# Antibody Fv design against a bacterial nucleotidyltransferase

Target nucleotidyltransferase: MSTEVRWHYRFRNFSRAYTLLREALEREVAELNELEREGVIQRFEYTFELAWLTLKDRLEYDGVVLATVTPRNVIREAFAAKLITDGAAWTDMLTDRNLMSHTYDFARFETVIENIRNRYLALLDDLYQRFGLEALE

Starting Fv, numbered sequentially along each chain: VH: QVQLQESGPGLVKPSETLSLTCSISGVSISNYYWSWIRQSPGKGLEWIGYIYFSGDAKYNPSLKSRLTISVDTSKNQFSLKITSVTAADTAVYYCASSPVELPFLILYWGQGTPVTVSS VL: EIVLTQSPATLSVSPGGRASLSCRASQSTSFSVSWYQQKPGQAPRLVIYGASNLMTDISPRFSGSRSGTDFNLTISRMQSGDFAVYFCQQARVRSRTFGQGTKLEIK

In silico complex, binder last:
């Protein structure tokens, strides 16, 4: 086994990104200027990227053969493997991340940040805590 | 397995400094955040602060002006000082830890050491 | 800052009964909570994280739930070892907050 437990390494990077995203979300959206709002969204995009790559590495570690390596397929396979519980919410999160990559609509930033805070953070938090406890083993 | 043990005087006079040490064994000190938490009679748990092995500390704002938390990596220890103590500082003091990957969960606790502030 | 308000302060339950404990966070944007159990003369221990996830070795008679800023801990078929003080806790990067506790005692 070359670098041992690759999903542990990926998960550590995810955990650092998640912590920074969570800190940024401690402030109310109304307290954030436009640069700060864009920063929150960038932290979310980075954290999500590391989340689905962590799921990919974990699926491969568990012996799952991935027909395609895309965020959508990895989320589907992770749900089927019971690594995540709310597949529909994860799919919506992917959709919102993809839309953010293609728009600079500032009115949408507030809505996206509220979706992150109220819906998507809980998904990332569940992954963070469960996989974090498993990695201590 | 992470093991934590508090030590220090059980009795401290008002206006003096409370000083406690927590000895750590079974783990690398750099892999955890190290917390002090206290529990006064009839009250809930009160988080005092935490420190990382680098010396970076965070404190409960209500106590911050009187607190120092420090770490000695060569001895695998971290410590608490509270200055100008009063009867309100009488409590059982716990050291505790969170893995750096799970800083928001307090997974390991010492047995606790009672400290009384009295003349 | 975040305040966690637990209710009731004391709950009397007969062995074999069901207990329901409440924790309310003061802000609508607050993060999830963890629950800690403290038996007499012992340090607290983590029993539930992320509002509803059981720690290893915690009986499935324990369950947790969240509705907005309201969090509940339920214990069914109460056993002697379940009579303890229960604290909810929430963390931010630079601070940790505990509720004041609920004492669960034999009726």
């Amino acid at each position: 086994m070359s670098t041992e437990v690759r999903w542990h390494y990926r998960f550590r990077n995810f955990s650092r990104a998640y912590t920074l995203l969570r800190e940024a979300l401690e402030r109310e959206v109304a307290e954030l200027n436009e640069l700060e709002r864009e920063g929150v969204i960038q932290r979310f995009e980075y954290t999500f990227e590391l989340a689905w790559l962590t799921l990919k590495d974990r699926l491969e570690y568990d012996g799952v053969v991935l027909a395609t390596v895309t965020p959508r397929n990895v989320i589907r396979e992770a749900f089927a493997a019971k690594l995540i519980t709310d597949g529909a919410a994860w799919t919506d999160m992917l959709t919102d991340r993809n839309l953010m990559s293609h728009t600079y609509d500032f009115a949408r930033f507030e809505t996206v940040i509220e979706n992150i805070r109220n819906r998507y953070l809980a998904l990332l938090d569940d992954l963070y805590q469960r996989f974090g406890l498993e990695a201590l083993e | 397995q992470v093991q934590l043990q508090e030590s220090g005087p059980g009795l401290v006079k008002p206006s003096e400094t409370l000083s406690l040490t927590c000895s750590i064994s079974g783990v690398s000190i750099s892999n955890y955040y190290w917390s002090w938490i206290r529990q006064s009679p009839g009250k809930g748990l009160e988080w005092i602060g935490y420190i990382y092995f680098s010396g970076d500390a965070k404190y409960n704002p209500s106590l911050k002006s009187r607190l120092t938390i420090s770490v000695d990596t060569s001895k695998n220890q971290f410590s608490l000082k509270i200055t100008s103590v009063t009867a309100a500082d009488t409590a059982v003091y716990y050291c505790a830890s969170s893995p750096v990957e799970l800083p928001f969960l307090i997974l390991y606790w010492g047995q606790g050491t009672p400290v009384t502030v009295s003349s | 800052e975040i305040v966690l308000t637990q209710s009731p302060a004391t709950l009397s339950v007969s062995p074999g009964g069901r207990a329901s404990l409440s924790c309310r966070a003061s802000q609508s944007t607050s993060f999830s909570v963890s629950w800690y159990q403290q038996k007499p003369g012992q340090a607290p221990r983590l029993v539930i994280y992320g509002a509803s996830n059981l720690m290893t070795d915690i009986s499935p008679r324990f369950s947790g739930s969240r509705s907005g800023t309201d969090f509940n801990l339920t214990i069914s078929r109460m056993q002697s070892g379940d009579f303890a003080v229960y604290f909810c806790q929430q963390a931010r990067v630079r601070s940790r907050t505990f509720g004041q506790g609920t004492k669960l005692e034999i009726k």

All structures and binding outcomes described here come from computational prediction, and none has been measured.

## CDR-H3 and CDR-L3

Step 1 makes the heavy-chain substitution Leu102Gln in CDR-H3, and the variant is expected to be a much weaker binder than the starting Fv. The leucine rests against target Tyr128, Gly132 and Leu133, whereas glutamine leaves the complex without a reliable placement. A polar amide probably suits this largely nonpolar patch poorly. The starting Fv remains the working design.

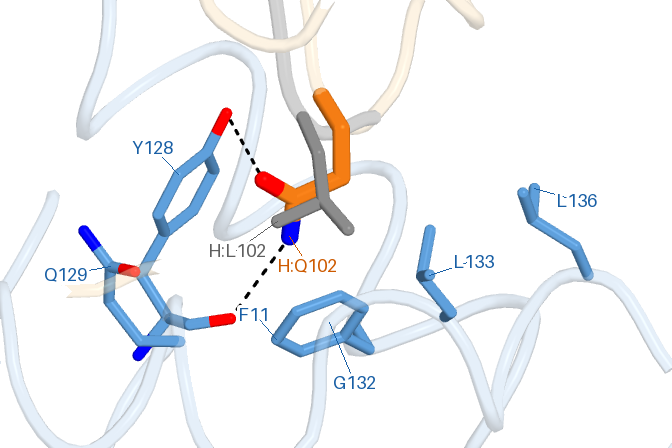
Heavy-chain Leu102Gln near target Tyr128, Gly132 and Leu133, with the old side chain in gray, the new one in orange and target residues in blue. These views use one predicted model apiece and draw its polar contacts as dashes; the description keeps to bonds found in a majority of the models.

Step 2, light-chain Arg94Lys in CDR-L3, scores about level with the working design. Arginine forms a salt bridge with target Glu23, while lysine keeps the charge but finds no lasting partner. That particular bridge seems to contribute little, and the arginine stays.

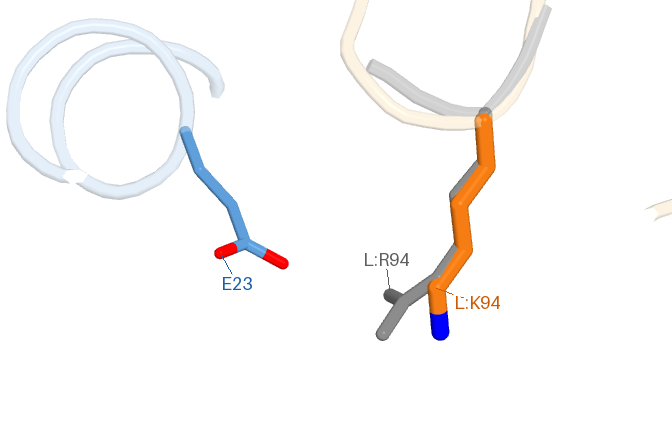
Light-chain Arg94Lys beside target Glu23.

In step 3, heavy-chain Phe104Tyr in CDR-H3 is strongly disfavored by the calculation. The phenylalanine lies against target Tyr18, Arg22 and Tyr128, and with tyrosine the binding mode becomes uncertain. The added hydroxyl may need more room, or a better polar partner, than the site offers. Phenylalanine is retained.

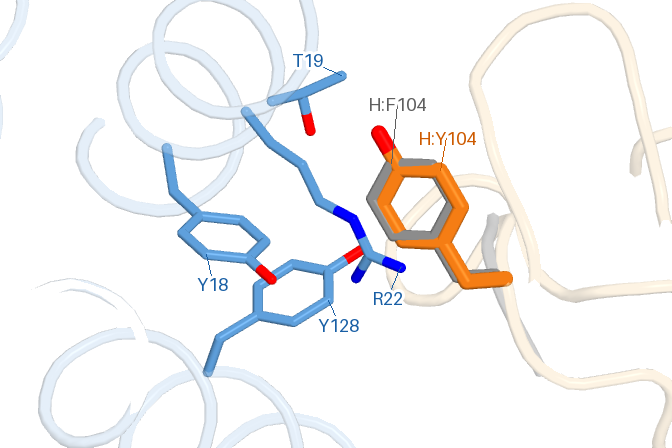
Heavy-chain Phe104Tyr among target Tyr18, Thr19, Arg22 and Tyr128.

Step 4 tries light-chain Arg92Glu in CDR-L3, and the predicted effect is strongly negative. The arginine leans on target Glu26, and the glutamate variant has no well-defined complex. Reversing the charge beside an acidic residue plausibly turns attraction into repulsion. The substitution is dropped.

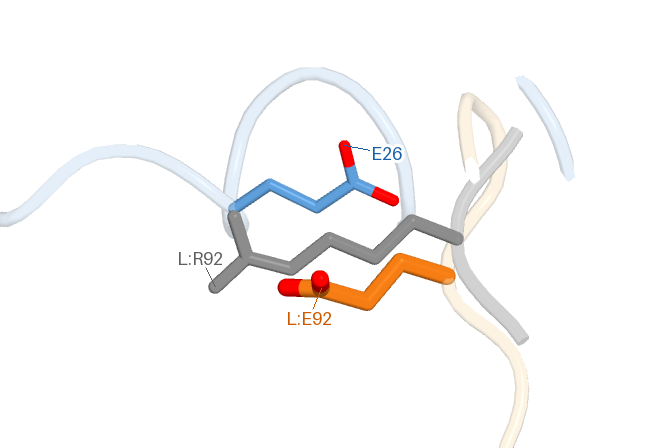
Light-chain Arg92Glu next to target Glu26.

Light-chain Ala91Leu, also in CDR-L3, brings a large predicted loss in step 5. The alanine hydrogen-bonds through its backbone to target Arg22. Leucine could in principle make the same bond, yet the Fv no longer docks convincingly, which suggests that the larger side chain crowds the loop or its approach to the target. Alanine stays.

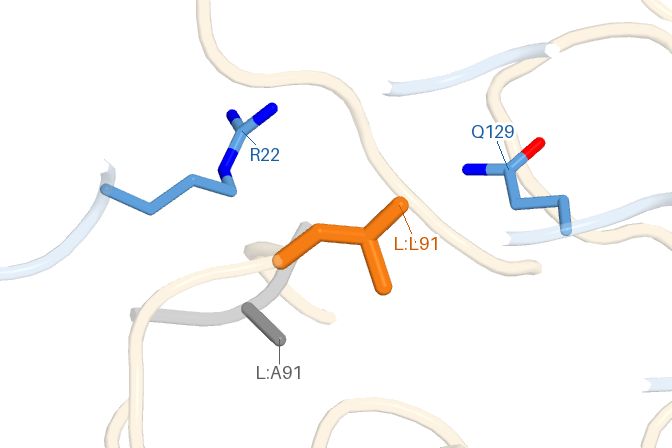
Light-chain Ala91Leu with target Arg22 and Gln129.

Step 6, heavy-chain Leu102Ala, scores far below the working design and is discarded. Alanine is nonpolar, but it probably cannot cover target Tyr128, Gly132 and Leu133 as leucine does, and no dependable arrangement emerges. Together with the glutamine result, this suggests that both size and hydrophobicity matter here.

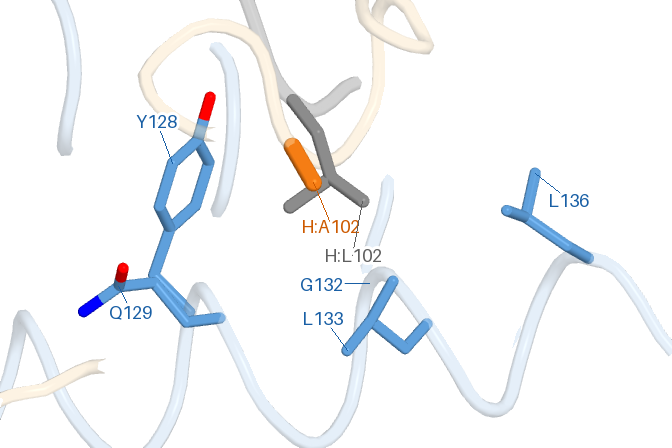
Heavy-chain Leu102Ala facing target Tyr128, Gly132, Leu133 and Leu136.

## Around target Arg22, Glu26 and Tyr128

With light-chain Phe31Tyr in CDR-L1, the step 7 variant is expected to be a far weaker binder. The phenylalanine nestles among target Arg22, Leu25, Glu26 and Leu121, and tyrosine leaves the complex unresolved. A hydroxyl pushed toward the target leucines could be costly to bury, or might simply not fit. The working design keeps phenylalanine.

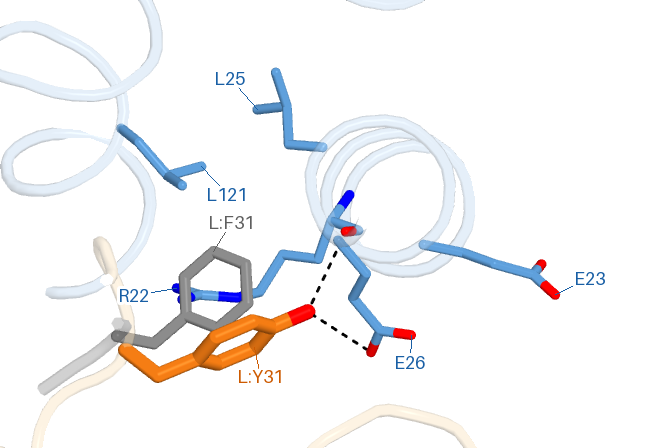
Light-chain Phe31Tyr among target Arg22, Leu25, Glu26 and Leu121.

For light-chain Val93Pro in CDR-L3, step 8, the predicted effect is sharply negative. The valine touches target Glu23 and makes a backbone hydrogen bond to target Glu26, while the proline variant cannot be placed with confidence. Proline has no backbone NH to donate and also restricts the loop's shape, and either could account for the result. Valine is kept.

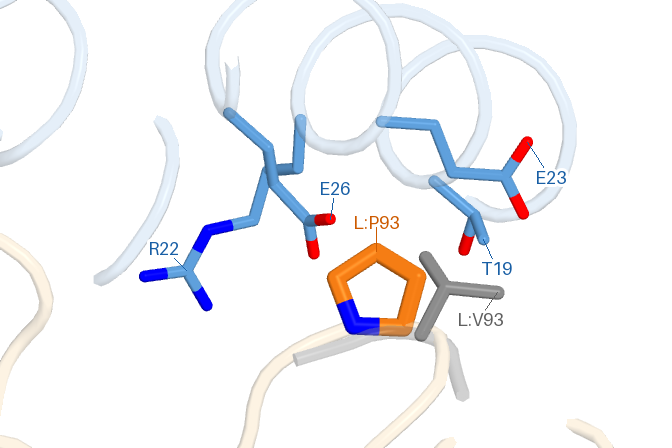
Light-chain Val93Pro near target Thr19, Arg22, Glu23 and Glu26.

Step 9 introduces heavy-chain Leu102Glu, which the calculation heavily disfavors. The leucine's packing on target Tyr128, Gly132 and Leu133 again gives way to an uncertain complex. A carboxylate is costly to strip of water, so this fits the earlier inference that the patch needs a sizeable nonpolar group. Leucine remains.

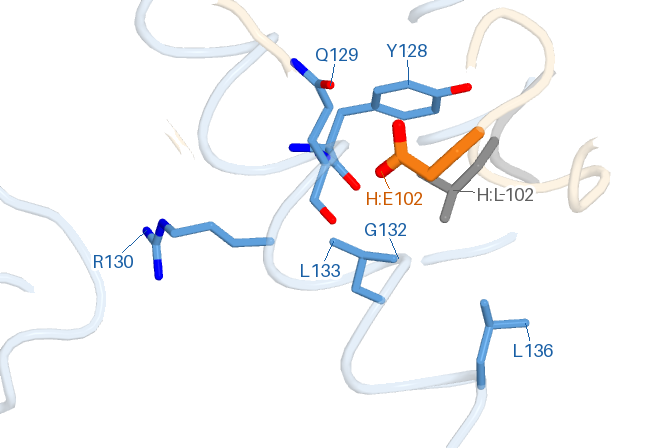
Heavy-chain Leu102Glu, with the variant laid onto the earlier design's pose, near target Tyr128, Gly132 and Leu133.

Step 10, light-chain Ala91Tyr, gives a large predicted loss and is set aside. Where alanine allows a backbone hydrogen bond to target Arg22, tyrosine yields no trustworthy binding mode. An aliphatic and an aromatic replacement have now fared alike, which points to bulk as the likely problem.

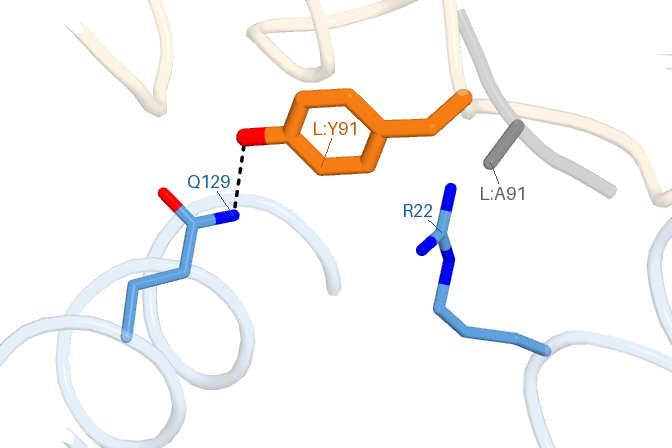
Light-chain Ala91Tyr with target Arg22 and Gln129.

In step 11, heavy-chain Phe104Leu is favored by the calculation. Phenylalanine spans target Tyr18, Arg22 and Tyr128, whereas leucine concentrates on Tyr128, with both side-chain packing and a backbone hydrogen bond.

The Fv also shifts on the target. Heavy-chain Lys58 gains a salt bridge to target Glu23, heavy-chain Val100 meets target Arg12, and the backbone of heavy-chain Glu101 trades target Tyr128 for Ser15 as its hydrogen-bond partner. Heavy-chain Leu107 leaves target Leu133, and light-chain Phe31 leaves target Leu25. Given the tyrosine result, a smaller nonpolar side chain may let the loop seat better, though the predicted gain cannot be pinned on one contact. This variant becomes the working design.

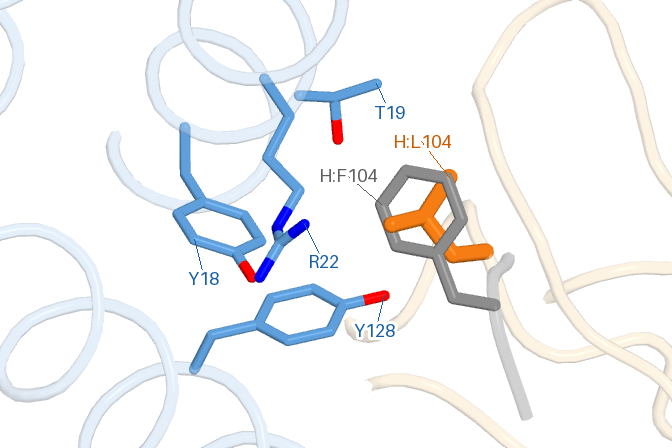
Heavy-chain Phe104Leu among target Tyr18, Thr19, Arg22 and Tyr128.

## The heavy-chain loops and CDR-L3

Step 12 makes heavy-chain Tyr33Phe in CDR-H1, which scores far below the new working design. The tyrosine only grazes target Arg16, yet removing its hydroxyl leaves the docking uncertain. So faint a contact does not explain so large an effect. Tyrosine stays.

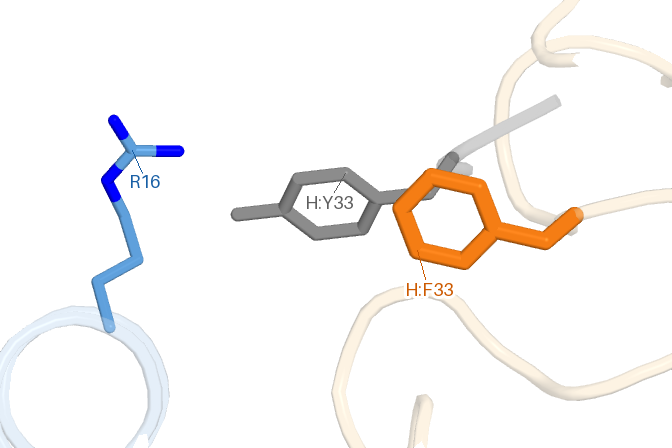
Heavy-chain Tyr33Phe near target Arg16.

The step 13 variant, light-chain Arg92Asp, is expected to be a much weaker binder and is not carried forward. The arginine lies against target Glu26, and aspartate, like glutamate before it, produces no settled complex. The shared outcome suggests that charge matters more here than the length of the acidic side chain.

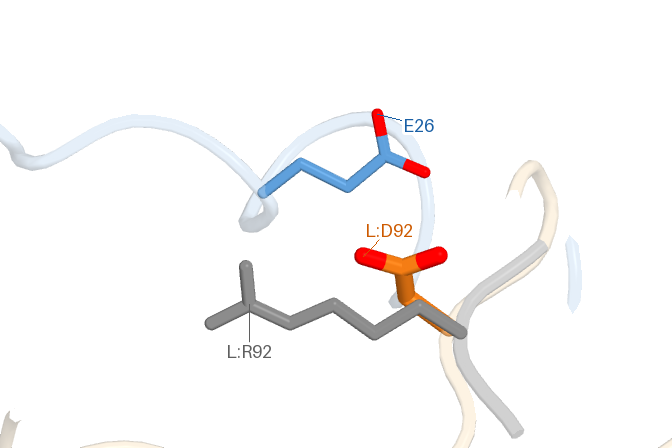
Light-chain Arg92Asp next to target Glu26.

For step 14, heavy-chain Pro103Leu in CDR-H3, the predicted effect is positive. Proline sits against target Ser15 and Tyr128, while leucine makes a backbone hydrogen bond to Tyr128. The backbones of heavy-chain Val100 and Leu102 also gain bonds to that tyrosine, and heavy-chain Leu105 reaches target Leu133. In exchange, heavy-chain Val100 and Glu101 stop packing on target Arg12, and Glu101 loses its bond to target Ser15.

Replacing proline frees a backbone NH and loosens the loop, which may let it wrap around target Tyr128. The benefit could therefore owe more to removing proline than to leucine itself. The substitution joins Phe104Leu in the working design.

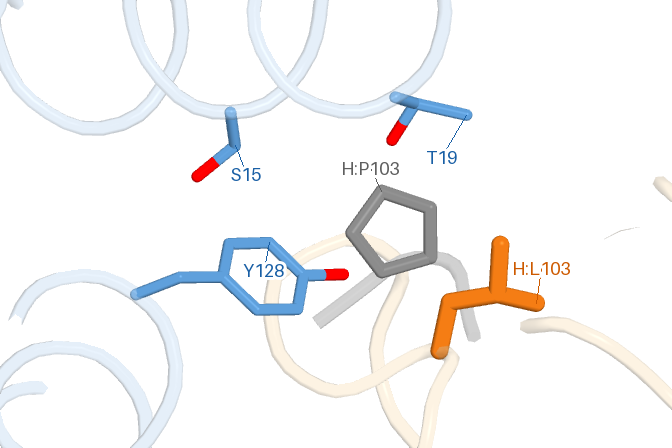
Heavy-chain Pro103Leu beside target Ser15, Thr19 and Tyr128.

Heavy-chain Glu101Asn in CDR-H3 brings a large predicted gain in step 15. In the working design, the glutamate touches target Phe11, forms a salt bridge with Arg12 and makes a backbone hydrogen bond to Tyr128. Asparagine gives up both polar interactions and lies against target Phe11 and Ser15. Elsewhere, heavy-chain Leu105 picks up target Gln129, and light-chain Arg92 loses a hydrogen bond to the backbone of target Glu26.

These contacts alone do not explain the size of the change. A shorter, neutral side chain may be easier to bury beside target Phe11, outweighing the lost salt bridge. The substitution enters the working design.

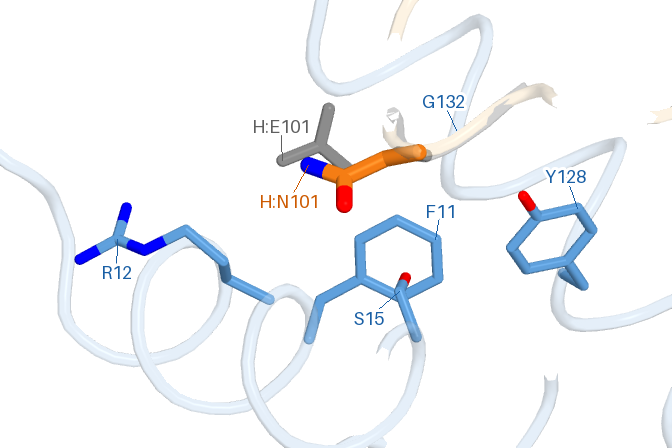
Heavy-chain Glu101Asn near target Phe11, Arg12, Ser15 and Tyr128.

Step 16, heavy-chain Lys58Ser in CDR-H2, is strongly disfavored by the calculation. By this point the lysine only brushes target Glu23, and serine makes no persistent contact. Heavy-chain Asp56 now comes close to that glutamate, so the lysine may have been offsetting repulsion between acidic groups.

Contacts also change farther away. Target Gln129 meets heavy-chain Leu104 in place of Leu105, light-chain Phe31 moves from target Arg22 to Ala122, and light-chain Ser30 loses its hydrogen bond to the backbone of target Arg117. Lysine is retained.

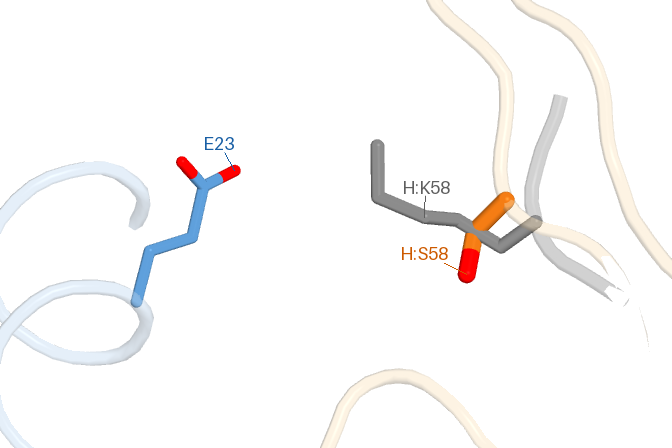
Heavy-chain Lys58Ser near target Glu23.

## The assembled interface

The best design overall carries heavy-chain Glu101Asn, Pro103Leu and Phe104Leu, all in CDR-H3. It is expected to be a much stronger binder than the starting Fv, and its interface is predicted with confidence.

Final Fv: VH: QVQLQESGPGLVKPSETLSLTCSISGVSISNYYWSWIRQSPGKGLEWIGYIYFSGDAKYNPSLKSRLTISVDTSKNQFSLKITSVTAADTAVYYCASSPVNLLLLILYWGQGTPVTVSS VL: EIVLTQSPATLSVSPGGRASLSCRASQSTSFSVSWYQQKPGQAPRLVIYGASNLMTDISPRFSGSRSGTDFNLTISRMQSGDFAVYFCQQARVRSRTFGQGTKLEIK

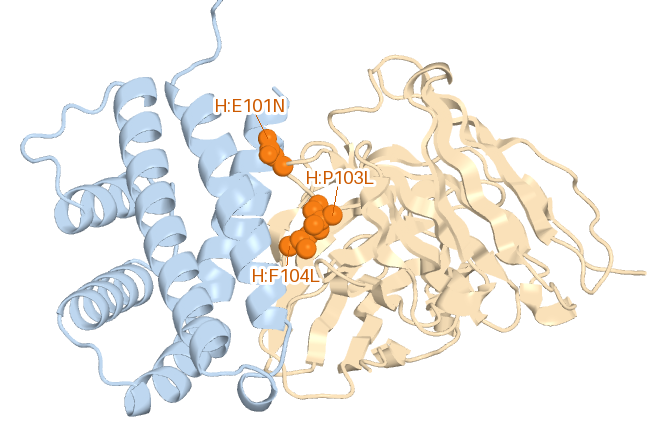
The whole final complex, with the target in pale blue, the binder in pale orange and the side chains that differ from the start as orange spheres.

## What the target wants from a binder

On the helical surface from target Tyr128 to Leu136, the predictions favor nonpolar side chains on a loop whose backbone can hydrogen-bond to Tyr128. Heavy-chain Val100, Leu102 and Leu103 supply those bonds. Heavy-chain Leu102 also covers target Gly132, Leu133 and Leu136, and is preferred to the small, polar and acidic alternatives tried. Leucine is favored over proline at heavy-chain 103 and over phenylalanine or tyrosine at 104, while neutral asparagine is favored over glutamate at 101. Heavy-chain Pro99, Leu105 and Leu107 and light-chain Tyr49 and Met55 complete the packing, though none was varied.

Around target Arg22, Glu23 and Glu26, the predictions favor phenylalanine at light-chain 31, a small residue at 91, and valine with its free backbone NH at 93. Positive charge appears useful at light-chain 92 and heavy-chain 58, while arginine and lysine fare about equally at light-chain 94.

The calculation argues against bulk at light-chain 91, acids at 92, proline at 93 and an added hydroxyl at 31. It also disfavors trimming heavy-chain Tyr33 or Lys58, however marginal their direct contacts look.